Designing a minibinder against a PaaI family thioesterase

The target was a PaaI family thioesterase with this sequence: MSTATSVADNDIPAGFHPLEQGGPYFQALGPVYAKRQPDGTALMGLRIEAKHTNMLGVTHGGMLATLADSALGMNVSMLRQPRQHLVTVSLSVDYLSAAQPGDWLEAHVTVRRQGRQLAFAECLLRVGERVMLRASGVFSVTGRPRHIG

The starting minibinder was: MKKYKSLADFLDDDDMDDDPEEIIEVIREMYGDDEREFREVLRKVFGLLDDDPEAMRVFEKELNR

Every statement about binding here rests on a computed assessment of predicted structures, and nothing was measured.

Trial 1. Ser6Asp + Ile23Tyr changed a loop residue and a residue in the binder's first helix. Neither had contacts to report, because the starting design could not be placed reliably on the target. The pair was predicted to improve binding and became the parent sequence. Tyr23 lay against target Arg113, Gly115, Leu118 and Phe120, while Asp6 made no consistent contact. The tyrosine was the likelier contributor, since its broad ring can cover both hydrophobic side chains and the exposed backbone at a glycine, but the changes were not tested separately.

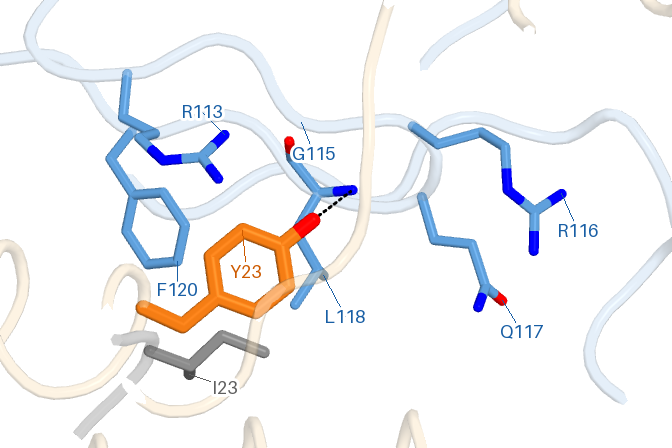
Ile23Tyr, with the old side chain in gray, the new one in orange, and target residues including Arg113, Leu118 and Phe120 in blue. These views use one predicted model apiece and draw its polar contacts as dashes; the text follows the consensus of the predictions, so the two can differ.

Trial 2. Glu22Asp + Tyr23His altered neighbors in the first helix. Glu22 had leaned on target Arg113 and formed a salt bridge with it, beside the patch covered by Tyr23. Predicted affinity decreased, and the parent sequence was kept. The variant had no dependable placement from which to read new contacts. Aspartate keeps the charge with less reach, and histidine is smaller and more polar than tyrosine, so either could have loosened the fit.

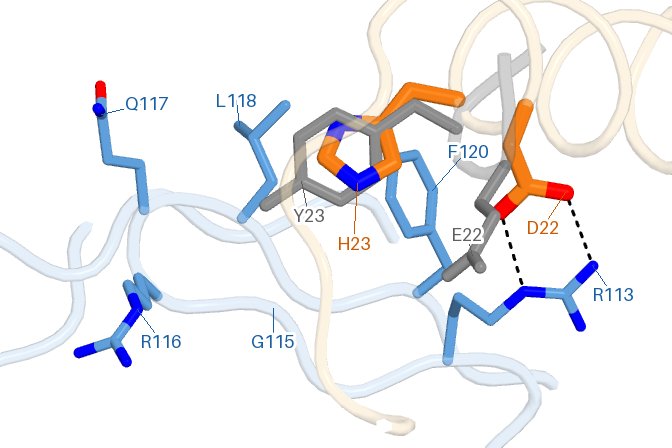
Glu22Asp + Tyr23His beside target Arg113, Gly115, Leu118 and Phe120.

Trial 3. Phe10Trp + Tyr23Val enlarged a loop residue that only grazed target Pro82 and shrank the residue resting on target Arg113, Gly115, Leu118 and Phe120. This variant was predicted to bind more weakly and was dropped. It did not settle into a clear position on the target. A short, branched valine probably could not span the surface that tyrosine had covered, although the bulkier tryptophan may also have interfered.

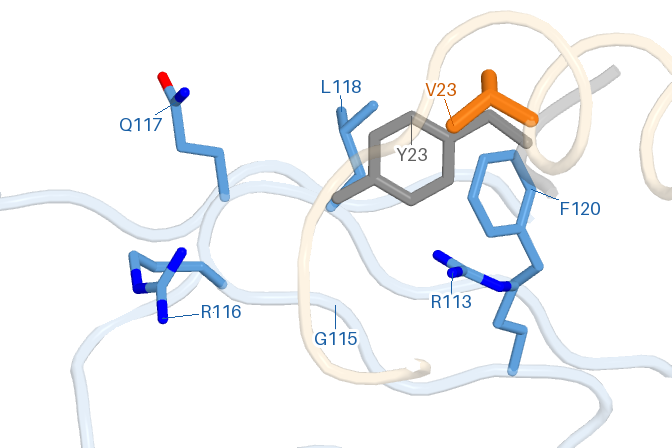
Tyr23Val with target Arg113, Gly115, Leu118 and Phe120.

Trial 4. Met16Leu was a single change in the binder's loop, where methionine had touched target Arg80, Gln114, Gly115 and Arg116. It was computed to be favorable and was carried forward. Leu16 touched only Gly115 and Arg116, but binder Tyr4 now reached target Arg36, and binder Asp13 made a backbone hydrogen bond with target Gln81. Leucine is hydrophobic like methionine but less flexible, and it may have helped the surrounding loop sit better.

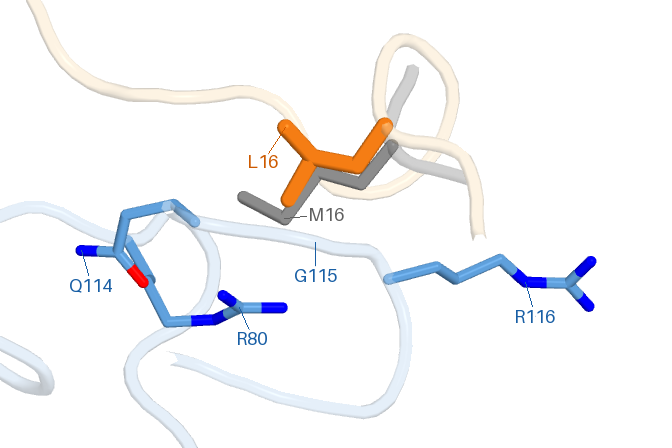
Met16Leu among target Arg80, Gln114, Gly115 and Arg116.

Trial 5. Asp17Thr + Tyr23Val replaced two residues that met target Arg113. Asp17 had formed a salt bridge with it, along with a backbone hydrogen bond to target Arg116, and Tyr23 had spanned the surface from Arg113 to Phe120. Predicted affinity decreased sharply, so the parent sequence stood. No reliable binding arrangement emerged. Both variants carrying Val23 had now behaved this way, which suggested a need for the ring, though losing the charge at position 17 may have added to the cost.

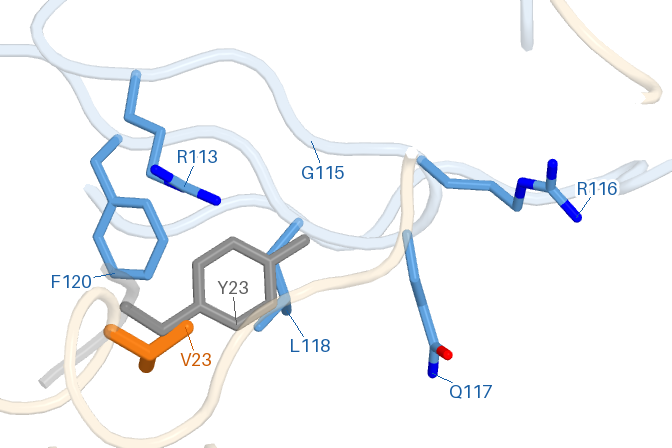
Tyr23Val next to target Arg113, Arg116, Leu118 and Phe120.

Trial 6. Phe10Leu + Lys44Tyr paired a loop change with one in the second helix. By now Phe10 rested on target Met78, Leu79 and Gln81, and Lys44 on target Val89. The changes were predicted to impair binding and were not kept. Leu10 still met Leu79 and Gln81 but no longer reached Met78, while Tyr44 stayed on Val89. Reduced coverage by the smaller leucine was a plausible cause, but an effect of replacing the lysine could not be excluded.

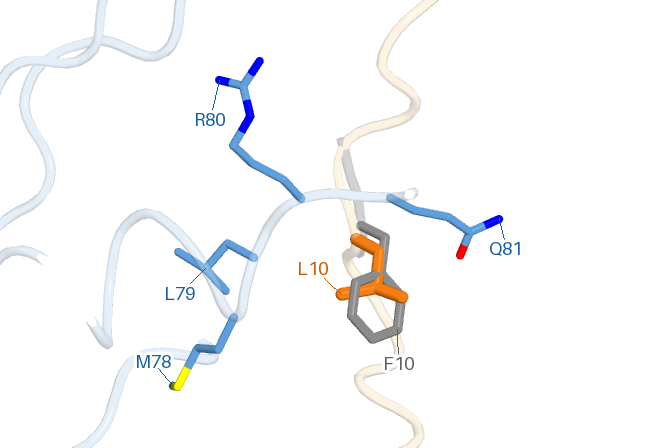
Phe10Leu alongside target Met78, Leu79, Arg80 and Gln81.

Trial 7. Lys5Ile + Leu16Gln changed a lysine with no lasting target contact and the leucine lying on target Gly115 and Arg116. The result was computed to be strongly unfavorable and was discarded. Ile5 also made no lasting contact, and Gln16 formed backbone hydrogen bonds with target Gln114 and Arg116. The binder shifted, however: its Tyr4 left target Arg36, and its Phe10 and Leu11 lost their hold on target Leu79. A hydrophobic side chain at position 16 probably seated the loop in a way the new hydrogen bonds could not.

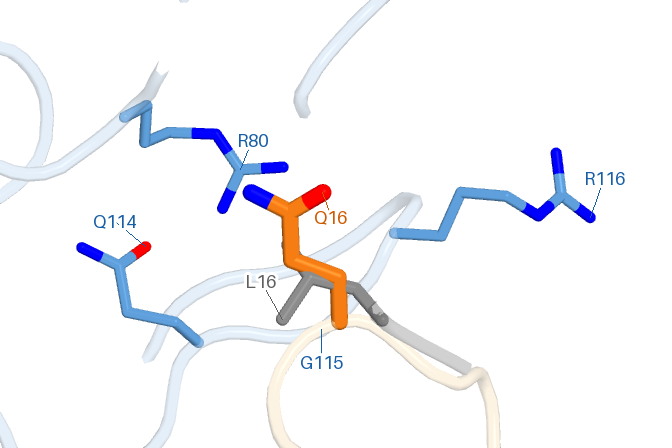
Leu16Gln with target Arg80, Gln114, Gly115 and Arg116.

Trial 8. Leu11Gly + Leu48Val trimmed two leucines. Leu11 had touched target Gln114 and made backbone hydrogen bonds with target Leu79 and Gln81, while Leu48, in the second helix, had touched target Val89. The variant was predicted to bind more tightly and became the parent sequence. Val48 now sat against target Leu118 and Ser140, whereas Gly11 only brushed Gln81, and binder Tyr4 lost target Arg36. A better fit at position 48 may have outweighed the losses in the loop, but the contacts did not clearly explain the gain.

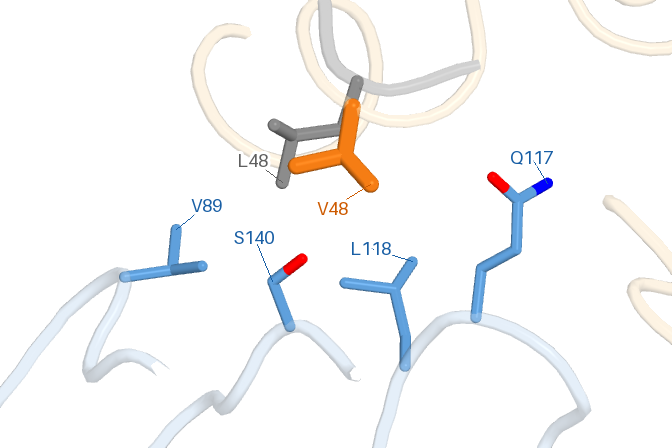
Leu48Val near target Val89, Gln117, Leu118 and Ser140.

Trial 9. Glu37Phe + Leu49Asn both fell in the second helix, where Glu37 had hydrogen bonded to target Ser92 and Leu49 had rested against target Gln117 and Leu118. They were predicted to impair binding severely, and neither was retained. The variant could not be positioned with confidence. One change removed a hydrogen bonding group and the other put a polar amide where a hydrophobic contact had been, so either mismatch might have been responsible.

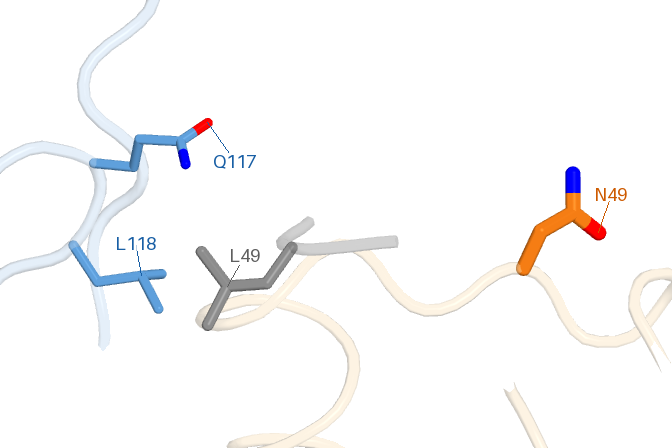
Leu49Asn laid onto the parent's pose, with target Gln117 and Leu118.

Trial 10. Gly11Ile + Asp13Val put branched hydrophobic residues into the loop. Gly11 had made only glancing contact with target Gln81, and Asp13 had hydrogen bonded to target Gln84. Predicted affinity increased, and both changes joined the parent sequence. Ile11 recovered what leucine had done there, with backbone hydrogen bonds to target Leu79 and Gln81 and contact with Gln114. Val13 nestled against target Arg80, Gln81, Pro82 and Gln84 and bonded to the Gln81 backbone. Beta-branched residues favor an extended chain, which may have helped the two backbones pair.

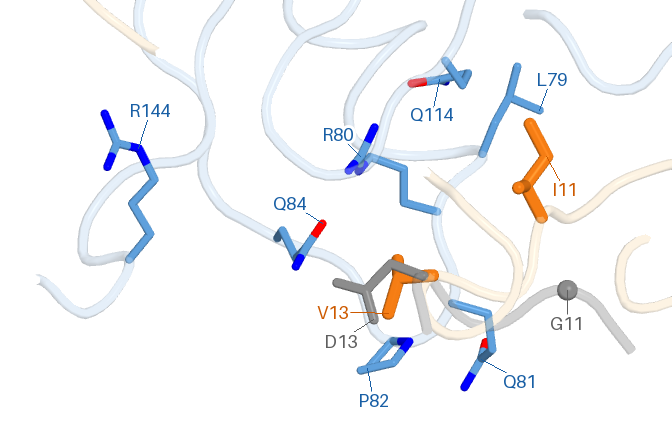
Gly11Ile + Asp13Val with target Leu79, Arg80, Gln81, Pro82, Gln84 and Gln114.

Trial 11. Val13Asp + Leu16Asn exchanged the valine on target Arg80, Gln81, Pro82 and Gln84 and the leucine on target Gln114, Gly115 and Arg116. This design was predicted to bind far more weakly and was set aside. Asp13 had no stable contact, and Asn16 hardly reached Arg116. The binder moved, pulling its Phe10 off target Leu79 and breaking the backbone hydrogen bonds of its Ile11. As in trial 7, polar replacements for hydrophobic loop residues seemed to unseat their neighbors too.

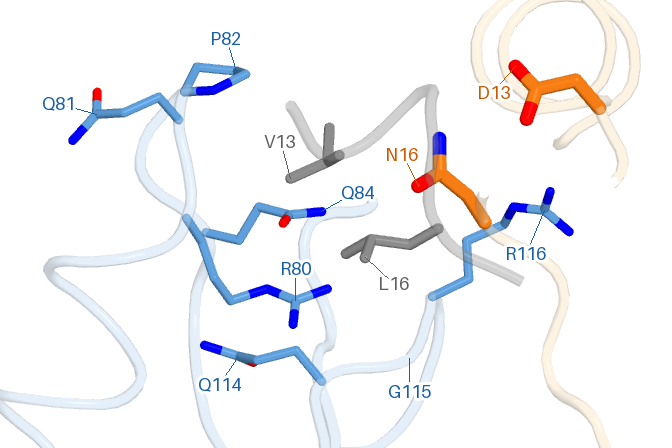
Val13Asp + Leu16Asn beside target Arg80, Gln81, Pro82, Gly115 and Arg116.

Trial 12. Asp12Asn + Asp19Glu made two conservative loop changes. Asp12 had only skimmed target Gln81, and Asp19 had no regular partner on the target. The pair was computed to be favorable and was carried forward. Asn12 still skimmed Gln81 and Glu19 just reached target Arg113, while binder Val45 lost target Leu118 and binder Leu49 lost target Gln117. These contacts did not account for the gain. One possibility was that removing a charge eased repulsion within the very acidic loop.

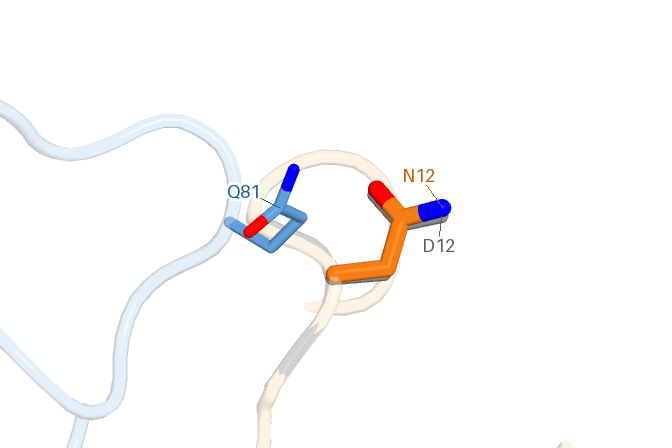
Asp12Asn next to target Gln81.

Trial 13. Ile11Gly + Asp17Thr changed two residues that paired with the target backbone, Ile11 at Leu79 and Gln81 and Asp17 at Arg116. Ile11 had also touched target Gln114, and Asp17 had formed its salt bridge with target Arg113. Predicted affinity decreased, leaving the parent sequence in place. Gly11 kept only the bond to Gln81. Thr17 kept the Arg116 bond and had a backbone-mediated hydrogen bond to Arg113 instead of the salt bridge. Binder Lys44 gained a hydrogen bond to target Ser90, which apparently did not offset a looser loop and the missing charge pair.

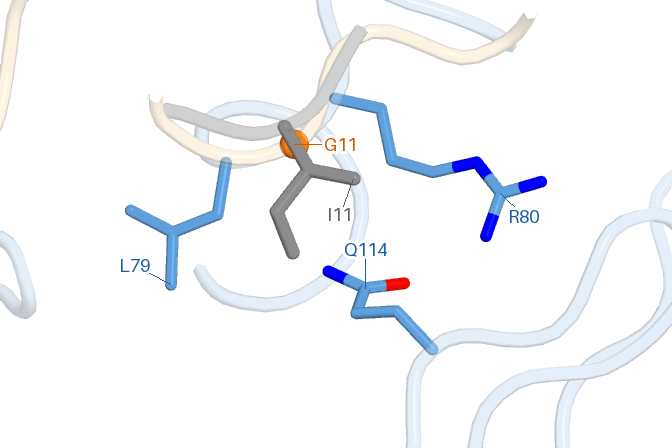
Ile11Gly with target Leu79, Arg80 and Gln114.

Trial 14. Val13Thr + Asp18Tyr replaced the valine on target Arg80, Gln81, Pro82 and Gln84 and an aspartate lying against target Arg116 and Gln117. Asp18 had hydrogen bonded to the backbone of both and to the Gln117 side chain, and had formed a salt bridge with Arg116. The changes were predicted to impair binding greatly and were rejected. Thr13 kept most of valine's contacts, losing Pro82 and adding a hydrogen bond to Gln81, but Tyr18 merely rested on Arg116. Binder Asp17 lost its salt bridge and backbone bond, and binder Tyr23 left target Arg113. New hydrogen bonds from Tyr23 to the Arg116 and Gln117 backbone, and from binder Tyr31 to target Ser136, did not compensate. Losing the compact carboxylate at position 18 was the likelier cause.

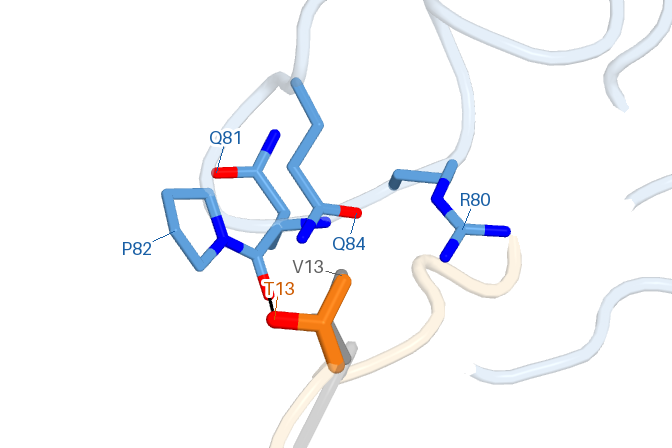
Val13Thr among target Arg80, Gln81, Pro82 and Gln84.

Trial 15. Tyr23Trp, made alone, enlarged the ring that covered target Arg113, Gly115, Leu118 and Phe120. It was computed to be highly unfavorable, and tyrosine stayed. Trp23 kept Leu118 and Phe120 but met target Gln117 instead of Arg113 and Gly115. Binder Asp17 lost its salt bridge, and binder Lys44 and Val45 came off target Val89 and Phe120, respectively, although binder Val48 reached Val89 and binder Asp52 hydrogen bonded to Gln117. The indole was probably too bulky to fit without disturbing the nearby interface.

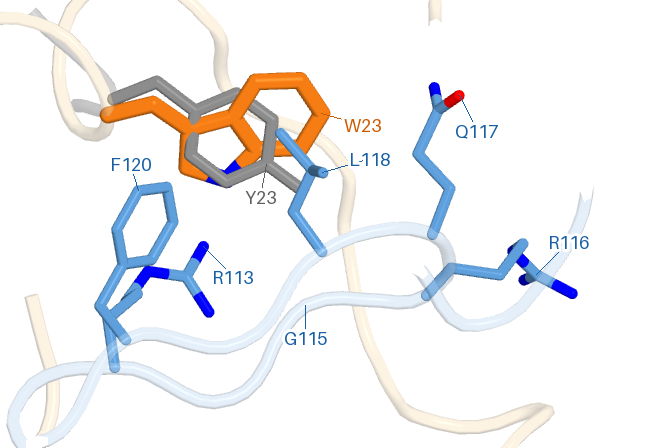
Tyr23Trp with target Arg113, Gly115, Gln117, Leu118 and Phe120.

Trial 16. Ile11Gln + Glu19Tyr changed the isoleucine that met target Leu79, Gln81 and Gln114 and a glutamate in faint contact with target Arg113. The variant was predicted to bind more weakly and was not adopted. Gln11 preserved the isoleucine's contacts, and Tyr19 found no steady partner. Binder Leu49 regained target Gln117, but Arg113 lost both its salt bridge with binder Asp17 and its contact with binder Tyr23. Removing a nearby negative charge may have let that arginine move, though a role for Gln11 remained possible.

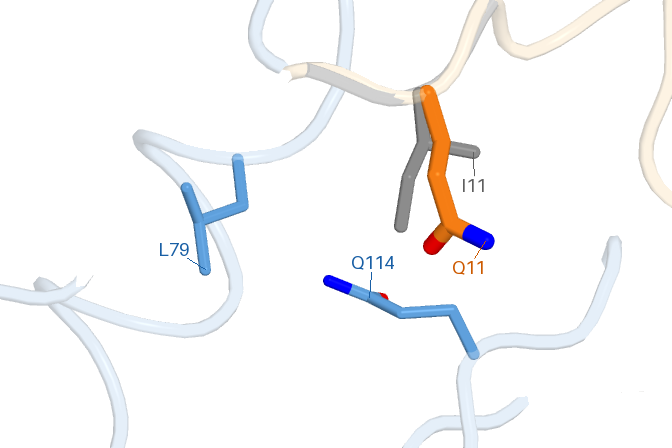
Ile11Gln beside target Leu79 and Gln114.

The best design overall came from trial 12. It carried Ser6Asp + Leu11Ile + Asp12Asn + Asp13Val + Met16Leu + Asp19Glu + Ile23Tyr + Leu48Val relative to the start, was predicted to bind far more tightly, and had a confidently modelled interface.

Its sequence was: MKKYKDLADFINVDDLDDEPEEYIEVIREMYGDDEREFREVLRKVFGVLDDDPEAMRVFEKELNR

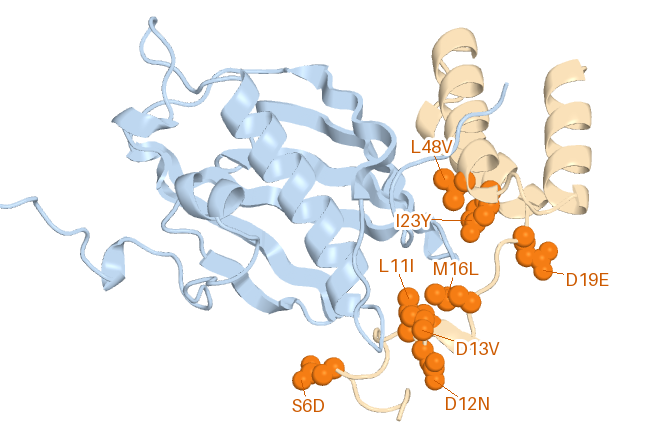
The whole final complex, with the target in pale blue, the binder in pale orange and the side chains that differ from the start as orange spheres.

For this target, the predictions favored a binder loop with a hydrophobic stretch followed by an acidic one. Phe10, Ile11 and Val13 lay along the target segment from Leu79 to Gln84, the latter two adding backbone hydrogen bonds, and Leu16 covered target Gln114 to Arg116. Acidic side chains matched the target's arginines, with binder Asp17 and Glu22 at Arg113 and Asp18 at Arg116. Binder Glu29 and Asp51 also paired with target Arg112 and Arg146, but were never varied.

In the helices, the predictions favored tyrosine at position 23, with hydrophobic Val26, Ile27, Met30, Val45, Val48 and Leu49 around target Leu118 and Phe120, and Glu37 hydrogen bonding to target Ser92. They disfavored tryptophan at 23, as well as variants with smaller residues there, polar residues at 13, 16 or 49, or no carboxylate at 17 or 18. Only Met16Leu and Tyr23Trp were tested alone, so the other preferences were inferred from paired changes and their contacts.